Antibody Fv variants against a MobA-like protein

The target is a MobA-like NTP transferase domain-containing protein from Anaerocolumna, possibly a single domain of it.

Target, whose residues carry no prefix: MKTVGLIVESEPLLFYKNATVIENFIHILKKAEVNLIVVVLGSHKKQIESLFNNKKVITIYNPGTTGSDLMSNVREGLRKILYIQNGEQKDELPYEALFILPGDRSTVTPSVLVKEQLLMKYCDAKILFPTLQGKKKYPPLIRFNILQDICDYNGGDGLEGALAQFEEETVYMEVCD

Starting Fv, with heavy (H:) and light (L:) chains each numbered sequentially: VH: QVQLVQSGAEVKKPGSSVKVSCKASGGTFSDSLFSWVRQAPGQGLEWMGWIIPAYSLKNYAQKFQGRVIITADESSNTAYMELNSLKSEDTAVYYCAKPLPRPPGSRRPYPGLASDIWGQGTMVTVSS VL: DIVLTQTPLSLPVSLGDQASISCRSSQSSLHSNRNSYFHWYLQKPGQSPKLLIYKVSNRASGVPDRFSGSGSGTDFTLKISRVEAEDLGVYFCSQVSRSLTITFGAGTKLELK

The predicted pose of the binder on its target:
């Protein structure tokens, strides 16, 4: 399965913590053999960007007008990823699914990400969400064919509302210790 | 062709354990999903759990949680189901089964964990 | 846990009859794209189960077109347009939960009058 990892800055107050978190997510995504990594940075982009230059990731700036907005950062990331997908060579397989990793709520290991990719081969779910003790855990794995719908979502409940549009097409993978 | 060949029939005493094997040939073992389903004589089908050998990704039926252990050995392309603390009501035919994954770029529907390939079944008899 | 209720439990037929088997789920499997994880199996005496229909209406490889599946929500139906001798046996419905657990119905025995 050919996948993308989308890491998004979620809060301005986590600026120094965000750099360490983002580096760790890049490492985890690479260990899980995610094919493309995109990082969306907000208002502190210049201080953070130099930390990623030699890690073979794509960095996007979205400074925002009123500070970091998670859903605005998600939209900018998705627009870039859809643009990249449209530019892929004809003889390469298209990207099939995408992880969304907000910096403030993603707790992951490479094994969980690989398990999501494996299980997604057996179902046509639009979203696969890990759960621990019945509680949803980021990141979900999301099919490419709904990325435009997520991008177009305008509700005040942001990313949670965008994903909730597909609740009836969401399957859950319980993770264990 | 993909085939699942199970171990032979077993007779067990109550309180003991049984370990049924399911050897896969044809196709990829590590990324495959293997379900275990049992059928008591004259009764319906009862799902016990499944495994994907890669990273030992498992799911168990609540009824069997704590008594069943599903494992896989990638070196022998063999999945296993072990049932502990056997009772007479565990007398059944035990099947392994697998769905086929959707090939990349295929127009075919996803299988939805529908089991297309079945082993021949293993009779386990629990009697004093 | 999902509970599947099959009706009838026994269906006596003459060869050439149309047959209809119903299965009702205790939980909805509706998807906005109608991709329900609901399947039908046939088990002939002394044999392993055989997949007939997957995801409501898709025939498995080698299954004759006299078999058709339909339904949505909690109510699903398997139809056989003209019963043949090789169609006799026990039919099981099956549903996969959103947590990817599997449930079977109790079975419907299709048998000669």
């Amino acid at each position: 399965m050919k996948t993308v990892g989308l890491i998004v800055e979620s809060e301005p107050l986590l600026f120094y913590k965000n750099a360490t978190v983002i580096e760790n997510f890049i490492h985890i995504l690479k260990k899980a053999e995610v094919n493309l990594i995109v990082v969306v940075l907000g208002s502190h982009k210049k201080q953070i960007e130099s930390l990623f230059n030699n890690k073979k990731v794509i960095t996007i700036y979205n400074p925002g007008t009123t500070g970091s907005d998670l859903m605005s950062n998600v939209r900018e990331g998705l627009r870039k990823i859809l643009y990249i997908q449209n530019g892929e060579q004809k003889d390469e397989l298209p990207y099939e699914a995408l992880f969304i990793l907000p910096g403030d709520r993603s707790t992951v290991t490479p094994s969980v990400l690989v398990k999501e990719q494996l299980l997604m081969k057996y179902c046509d779910a639009k979203i696969l969400f890990p759960t621990l003790q019945g509680k949803k855990k980021y990141p979900p794995l999301i099919r490419f064919n709904i990325l435009q719908d997520i991008c177009d979502y305008n509700g005040g409940d942001g990313l949670e509302g965008a994903l909730a549009q597909f609740e009836e097409e969401t399957v859950y993978m319980e993770v264990c210790d | 062709q993909v085939q699942l060949v199970q171990s032979g029939a077993e007779v067990k005493k109550p309180g003991s354990s049984v370990k049924v094997s399911c050897k896969a040939s044809g196709g990829t073992f590590s990324d495959s999903l293997f379900s275990w389903v049992r059928q008591a004589p004259g009764q319906g089908l009862e799902w016990m759990g499944w495994i994907i050998p890669a990273y030992s990704l498992k799911n168990y039926a609540q009824k069997f949680q704590g008594r069943v252990i599903i494992t896989a050995d990638e070196s022998s392309n063999t999945a296993y189901m072990e049932l502990n603390s056997l009772k007479s009501e565990d007398t059944a035919v035990y099947y392994c089964a697998k769905p086929l994954p959707r090939p990349p770029g295929s127009r075919r529907p996803y299988p939805g964990l529908a089991s297309d390939i079945w082993g021949q079944g293993t009779m386990v008899t629990v009697s004093s | 846990d999902i509970v599947l209720t099959q009706t009838p439990l026994s269906l006596p037929v003459s060869l050439g009859d149309q047959a209809s088997i119903s299965c009702r789920s205790s939980q909805s499997s509706l998807h906005s794209n109608r991709n329900s994880y609901f399947h039908w199996y046939l088990q002939k005496p002394g044999q392993s189960p055989k997949l007939l229909i997957y995801k409501v209406s898709n025939r498995a490889s080698g299954v004759p077109d006299r078999f058709s599946g339909s339904g949505s929500g909690t109510d699903f139906t398997l139809k056989i347009s003209r019963v043949e001798a090789e169609d006799l046996g026990v039919y099981f419905c099956s549903q996969v939960s959103r947590s990817l657990t599997i449930t079977f119905g109790a079975g419907t025995k299709l048998e000669l009058k």

All structures and binding outcomes here are computed, not measured.

The first variant combines L:H31N and L:N33I in CDR-L1. L:H31 rests against target E168, while L:N33 has no steady contact. Predicted binding is enhanced over the start, making this the current lead. Neither new residue touches the target consistently, so the contacts do not explain the gain.

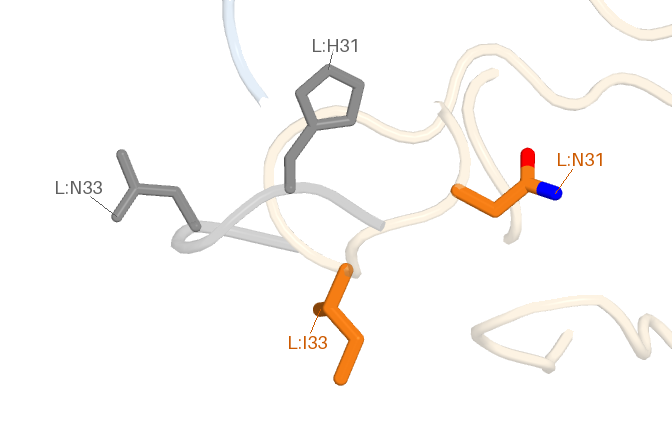
L:H31N and L:N33I, with the old binder overlaid on the new pose, old side chains gray and new ones orange; target residues, blue in close-ups, are too distant to draw. Dashes in these pictures mark polar contacts in a single prediction; the text follows the consensus of the predictions, so the two can differ.

L:L100F alters a CDR-L3 leucine that lies against target L119 and V171. With this change, the target is expected to be held more tightly, and the variant becomes the current lead. Phenylalanine keeps those partners and also reaches C123, L128 and Y172. Its larger ring probably fills this mostly hydrophobic patch between helix and strands more completely.

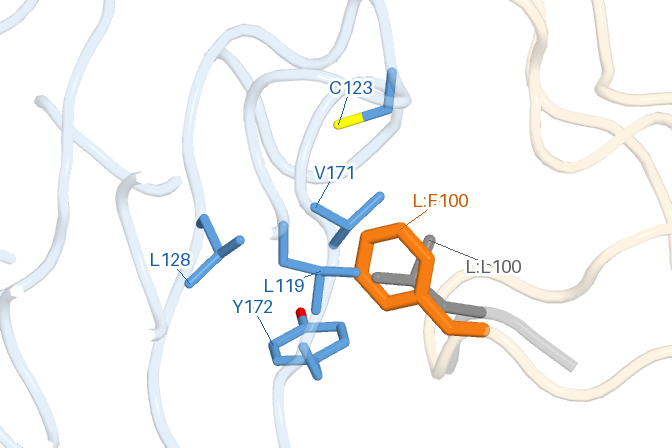
L:L100F with target L119, C123, L128, V171 and Y172.

The binder next takes H:Y55E, H:S115L and L:F100P. H:Y55 in CDR-H2 lies along the target helix at S111, V114 and K115, H:S115 has no stable contact, and L:F100 fills the hydrophobic patch. No net effect on binding is predicted, so the current lead stays. Glutamate keeps the helix contacts and adds a hydrogen bond to S111, H:L115 finds no partner, and proline retains only L119 and V171. A gain at the helix may offset lost packing in the patch.

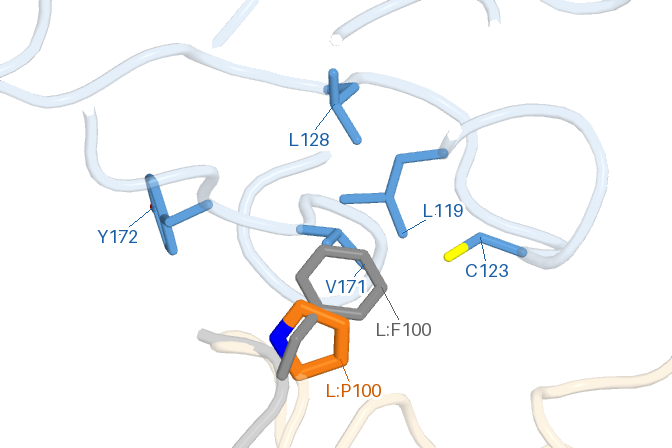
L:F100P with target L119, C123, L128, V171 and Y172.

H:Y55F, L:S32P and L:S99A replace the same tyrosine and serines that graze target E169 and Y172, respectively. Per the model, the combination lowers affinity, and it is dropped. Phenylalanine packs as tyrosine does, alanine still grazes Y172, and proline loses touch with the target. Removing the polar tip of H:Y55 or stiffening CDR-L1 could be responsible, but the changes are not separated.

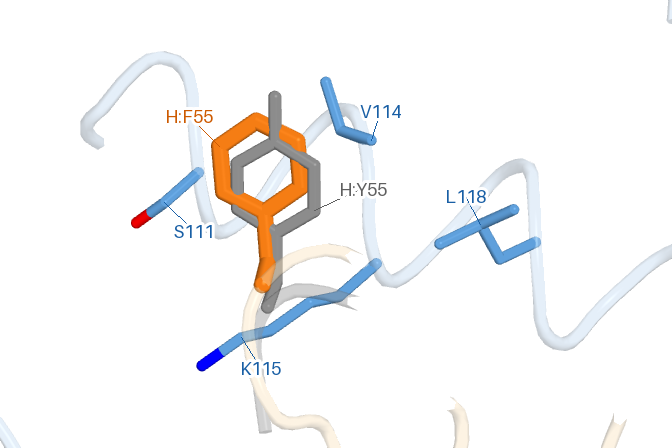
H:Y55F with target S111, V114, K115 and L118.

L:S32D alone replaces the serine that brushes target E169. Set against the current lead, the variant is about equal in computed binding and is not kept. The aspartate sits near the like charge of E169, while L:L30 gains packing against that residue, possibly balancing the repulsion.

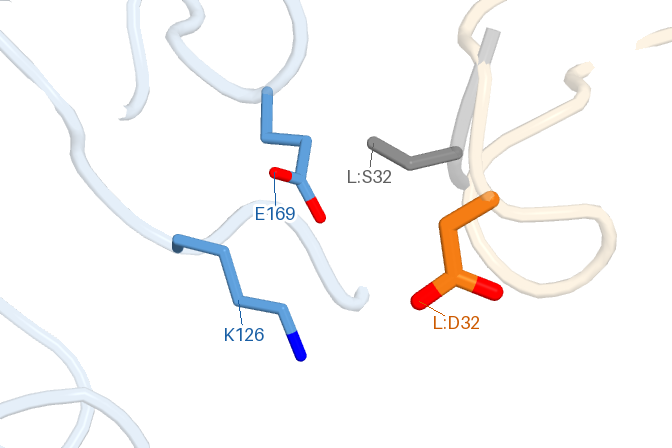
L:S32D with target K126 and E169.

Another variant pairs L:I33F with L:R98Y. In the current lead, L:I33 touches target E169. L:R98 in CDR-L3 forms a salt bridge with E167, hydrogen-bonds to its backbone, leans on V171 and makes a backbone-to-backbone hydrogen bond with Y172. Predicted binding is greatly diminished, and neither change is kept. L:F33 spreads over D124, A125, E169 and V171, but L:Y98 only skims V171 and Y172. Contacts also vanish between H:Y55 and K115, H:L57 and M173, and L:F100 and C123. The new rings together may shift the Fv and break its backbone pairing with the target strand.

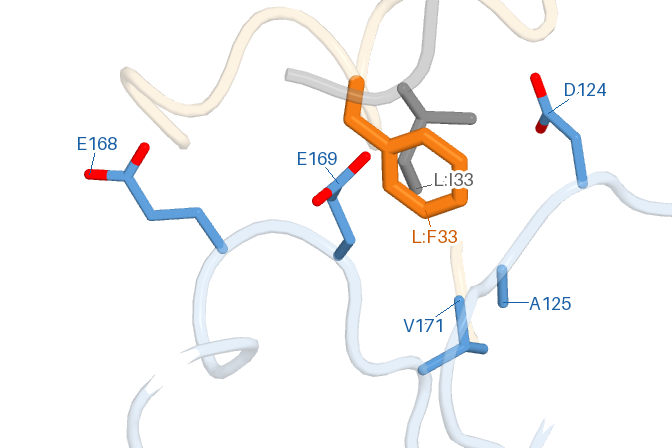
L:I33F, with the old binder overlaid on the new pose, beside target D124, A125, E168, E169 and V171.

H:P101R, L:R98Y and L:F100Y alter a CDR-H3 proline resting on target Y122, the arginine bonded to E167 and Y172, and the ring in the hydrophobic patch. What follows in the model is severely impaired binding, and the current lead stands. No reliable pose emerges, so new contacts cannot be read. Burying a hydroxyl among nonpolar side chains is one possible cost, though any of the changes could contribute.

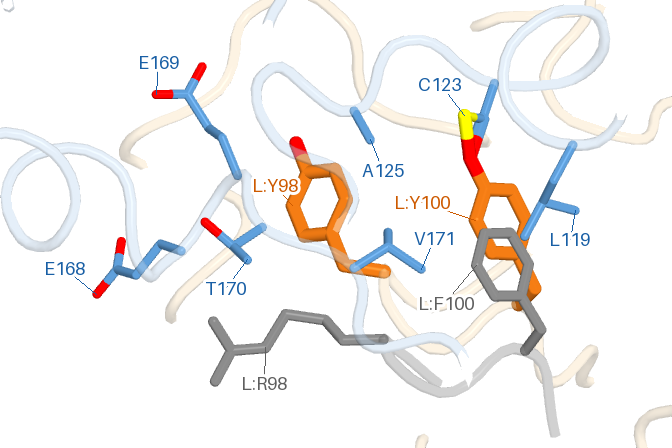
L:F100Y and L:R98Y with target L119, C123, A125 and E168 through V171.

L:F100Y is next paired with H:Y110R. L:F100 occupies the patch, while H:Y110 lies across target K121 through D124 and both touches and hydrogen-bonds to R143. The model predicts sharply lower affinity, and the pair is discarded. Again the Fv cannot be placed with confidence. Arginine may be repelled by K121 and R143, and suspicion also falls on L:F100Y, which both unplaced variants share.

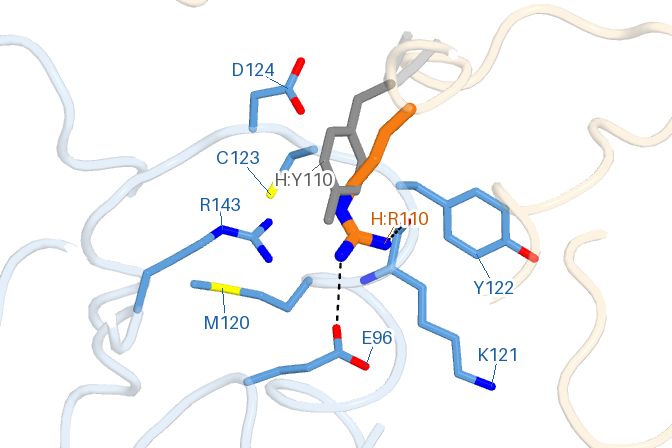
H:Y110R with target E96, M120 through D124, and R143.

H:L57I and L:Y37L come together. H:L57 contacts target K115 and M173, while L:Y37 touches C123 and hydrogen-bonds to the backbone of D124 and A125. Modelled binding is inferior to that of the current lead, which remains. Isoleucine keeps K115 and trades M173 for L118, and L:L37 makes no lasting contact. Leucine lacks tyrosine's reach and hydroxyl, which plausibly costs the hold on this target loop.

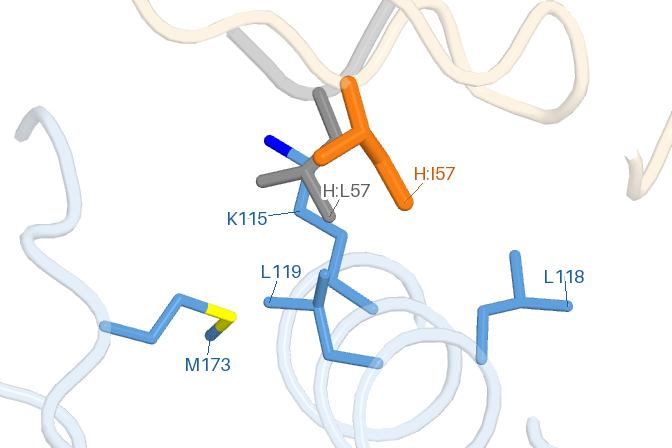
H:L57I with target K115, L118, L119 and M173.

H:P111F replaces another CDR-H3 proline that sits against target Y122. Predicted binding is preserved, and the current lead is unchanged. The phenylalanine makes no steady contact, suggesting that this proline's packing contributes little.

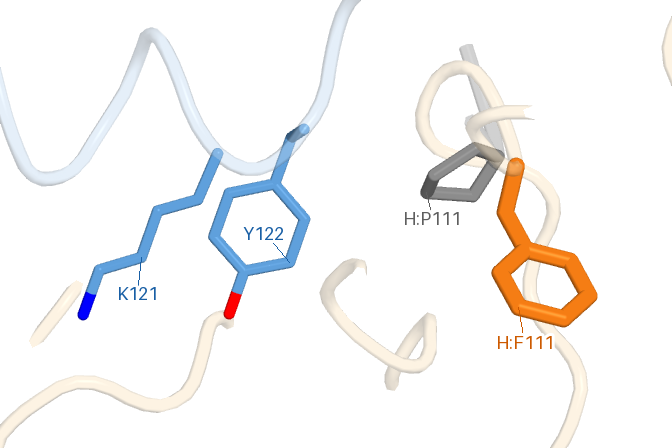
H:P111F with target K121 and Y122.

L:Y37N and L:F100W change the tyrosine bonded to the target loop and the phenylalanine in the patch. With both in place, the target is expected to be held more weakly, so they are set aside. Tryptophan contacts L119, Y122, C123 and V171 and hydrogen-bonds to the Y172 backbone, but L:N37 disengages. New hydrogen bonds join H:Y110 to E96 and L:N35 to E169, while H:L57 loses M173. Both variants lacking L:Y37 fare worse, which suggests its loop contacts matter, though neither isolates it.

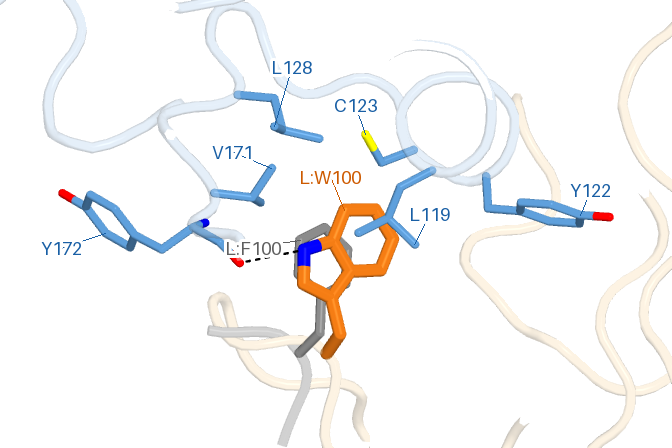
L:F100W with target L119, Y122, C123, L128, V171 and Y172.

The binder now takes H:Y55E, H:Y110T and L:S99Y. The old residues respectively line the target helix, cover K121 through D124 and R143, and graze Y172. The computed result is stronger binding, and this variant becomes the current lead. H:E55 hydrogen-bonds to S111 while touching V114 and K115, and L:Y99 packs against Y172. H:T110 only brushes K121 through D124, and Y122 loses its packing with H:P111 and its backbone bond with H:G112. Gains at the helix and strand may outweigh these losses, but no single change can be credited.

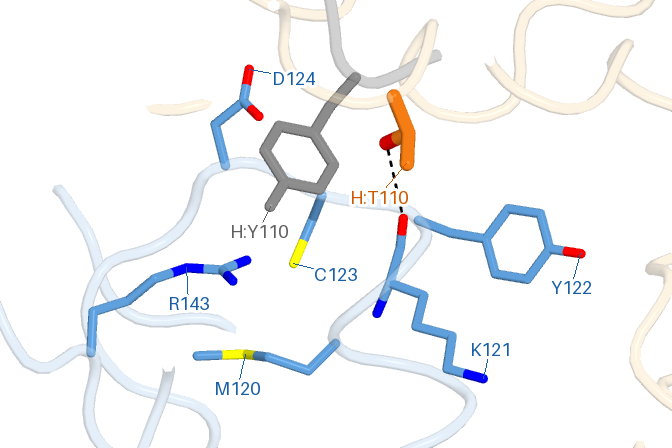
H:Y110T with target M120 through D124 and R143.

H:S32Y and L:I33R replace residues in glancing contact, the serine with target Y122 and the isoleucine with E168, E169 and V171. Per the model, affinity is essentially unaltered, and the pair is not adopted. Tyrosine still only grazes Y122, arginine finds no steady partner, and H:A54 gains contact with L118. Both changed positions appear peripheral.

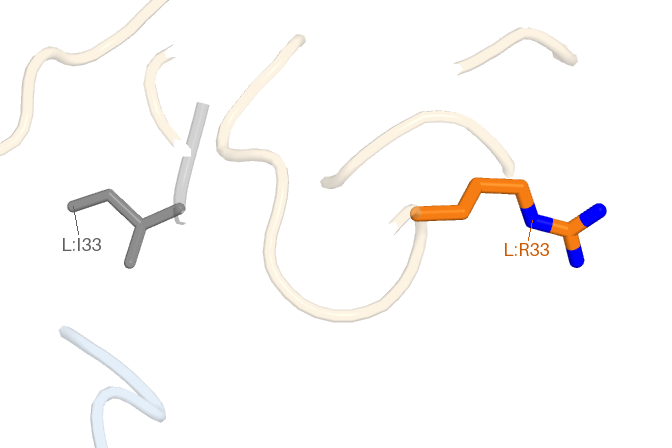
L:I33R, with the old binder overlaid on the new pose and no target residue near enough to draw.

H:D31E is combined with L:R98P. H:D31 touches target L118 and makes a backbone hydrogen bond to Y122. L:R98 holds its bonds to E167 and Y172, packs against V171 and Y172, and now also bonds to the T170 backbone. Predicted binding is indistinguishable from that of the current lead, which stays. Glutamate keeps the aspartate's contacts and adds a salt bridge to K121. Proline retains only the packing and backbone bond with Y172, while L:Y37 loses its bond to A125 and L:F100 loses L128. The new salt bridge may compensate, or the arginine side chain may matter little.

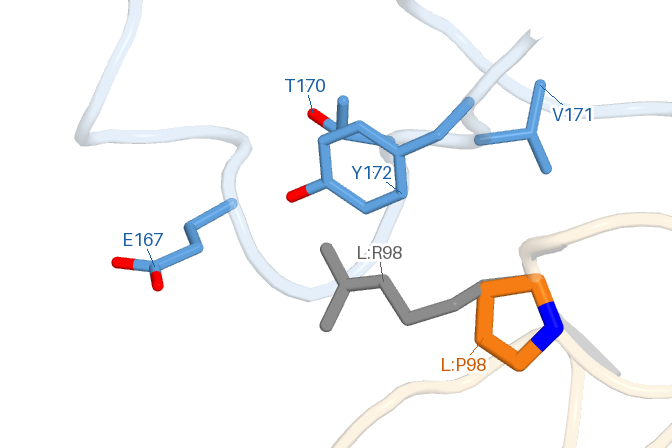
L:R98P with target E167, T170, V171 and Y172.

H:T110I and L:R98F replace the threonine skimming target K121 through D124 and the same arginine, which spans E167 and T170 through Y172. Modelled binding is maintained, and the changes are not carried forward. Isoleucine has no stable contact, H:A54 gains L118, and phenylalanine keeps the packing and backbone bond with Y172. As with proline, backbone pairing seems to count for more than the salt bridge to E167.

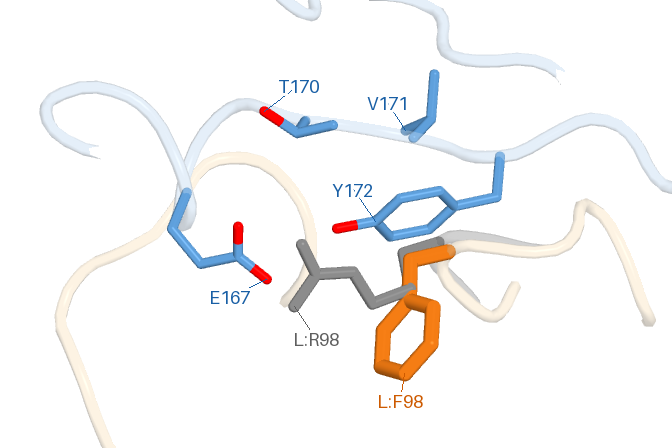
L:R98F with target E167, T170, V171 and Y172.

The best design overall carries H:Y55E, H:Y110T, L:H31N, L:N33I, L:S99Y and L:L100F. It is predicted to bind far better than the start, with a confidently modelled interface.

Final Fv: VH: QVQLVQSGAEVKKPGSSVKVSCKASGGTFSDSLFSWVRQAPGQGLEWMGWIIPAESLKNYAQKFQGRVIITADESSNTAYMELNSLKSEDTAVYYCAKPLPRPPGSRRPTPGLASDIWGQGTMVTVSS VL: DIVLTQTPLSLPVSLGDQASISCRSSQSSLNSIRNSYFHWYLQKPGQSPKLLIYKVSNRASGVPDRFSGSGSGTDFTLKISRVEAEDLGVYFCSQVSRYFTITFGAGTKLELK

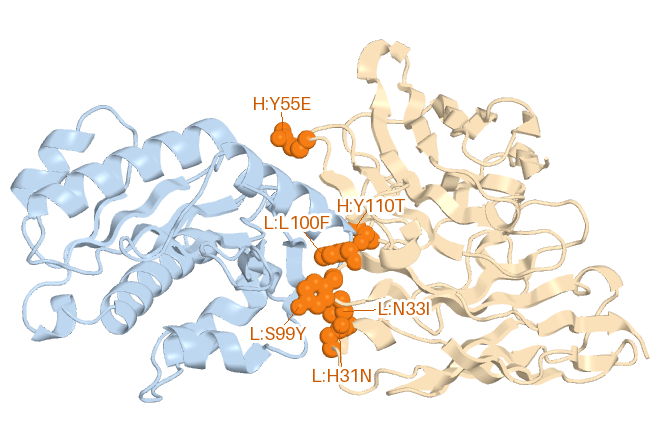
The final complex, with the target pale blue, the binder pale orange and side chains that differ from the start as orange spheres.

The predictions favor a binder that covers the target helix from S111 to Y122, the loop after it and the strand around Y172. H:L33, H:I52, H:P99 and H:L113 surround Y122 with nonpolar side chains, and H:D31 and H:L33 add backbone hydrogen bonds to it. H:W50 covers L119, H:L57 spans K115 and M173, and L:K55 supplies a positive charge for D124.

The clearest preference is for phenylalanine at L:100, the only gain traced to a single change. Combined changes also favor tyrosine at L:37 to bond with the loop backbone, a hydrogen-bonding residue such as glutamate at H:55, and an aromatic ring at L:99. At L:98, arginine, proline and phenylalanine all appear acceptable while the backbone stays paired with Y172, and neither H:Y110 nor H:P111 seems essential.

The predictions argue against shortening L:Y37 and against the combinations containing L:F100Y, L:R98Y or H:Y110R, as well as H:Y55F with L:S32P and L:S99A, although individual blame remains uncertain. Extra contacts elsewhere do not appear to make up for losing the bonds from L:37 to the loop or from L:98 to the strand.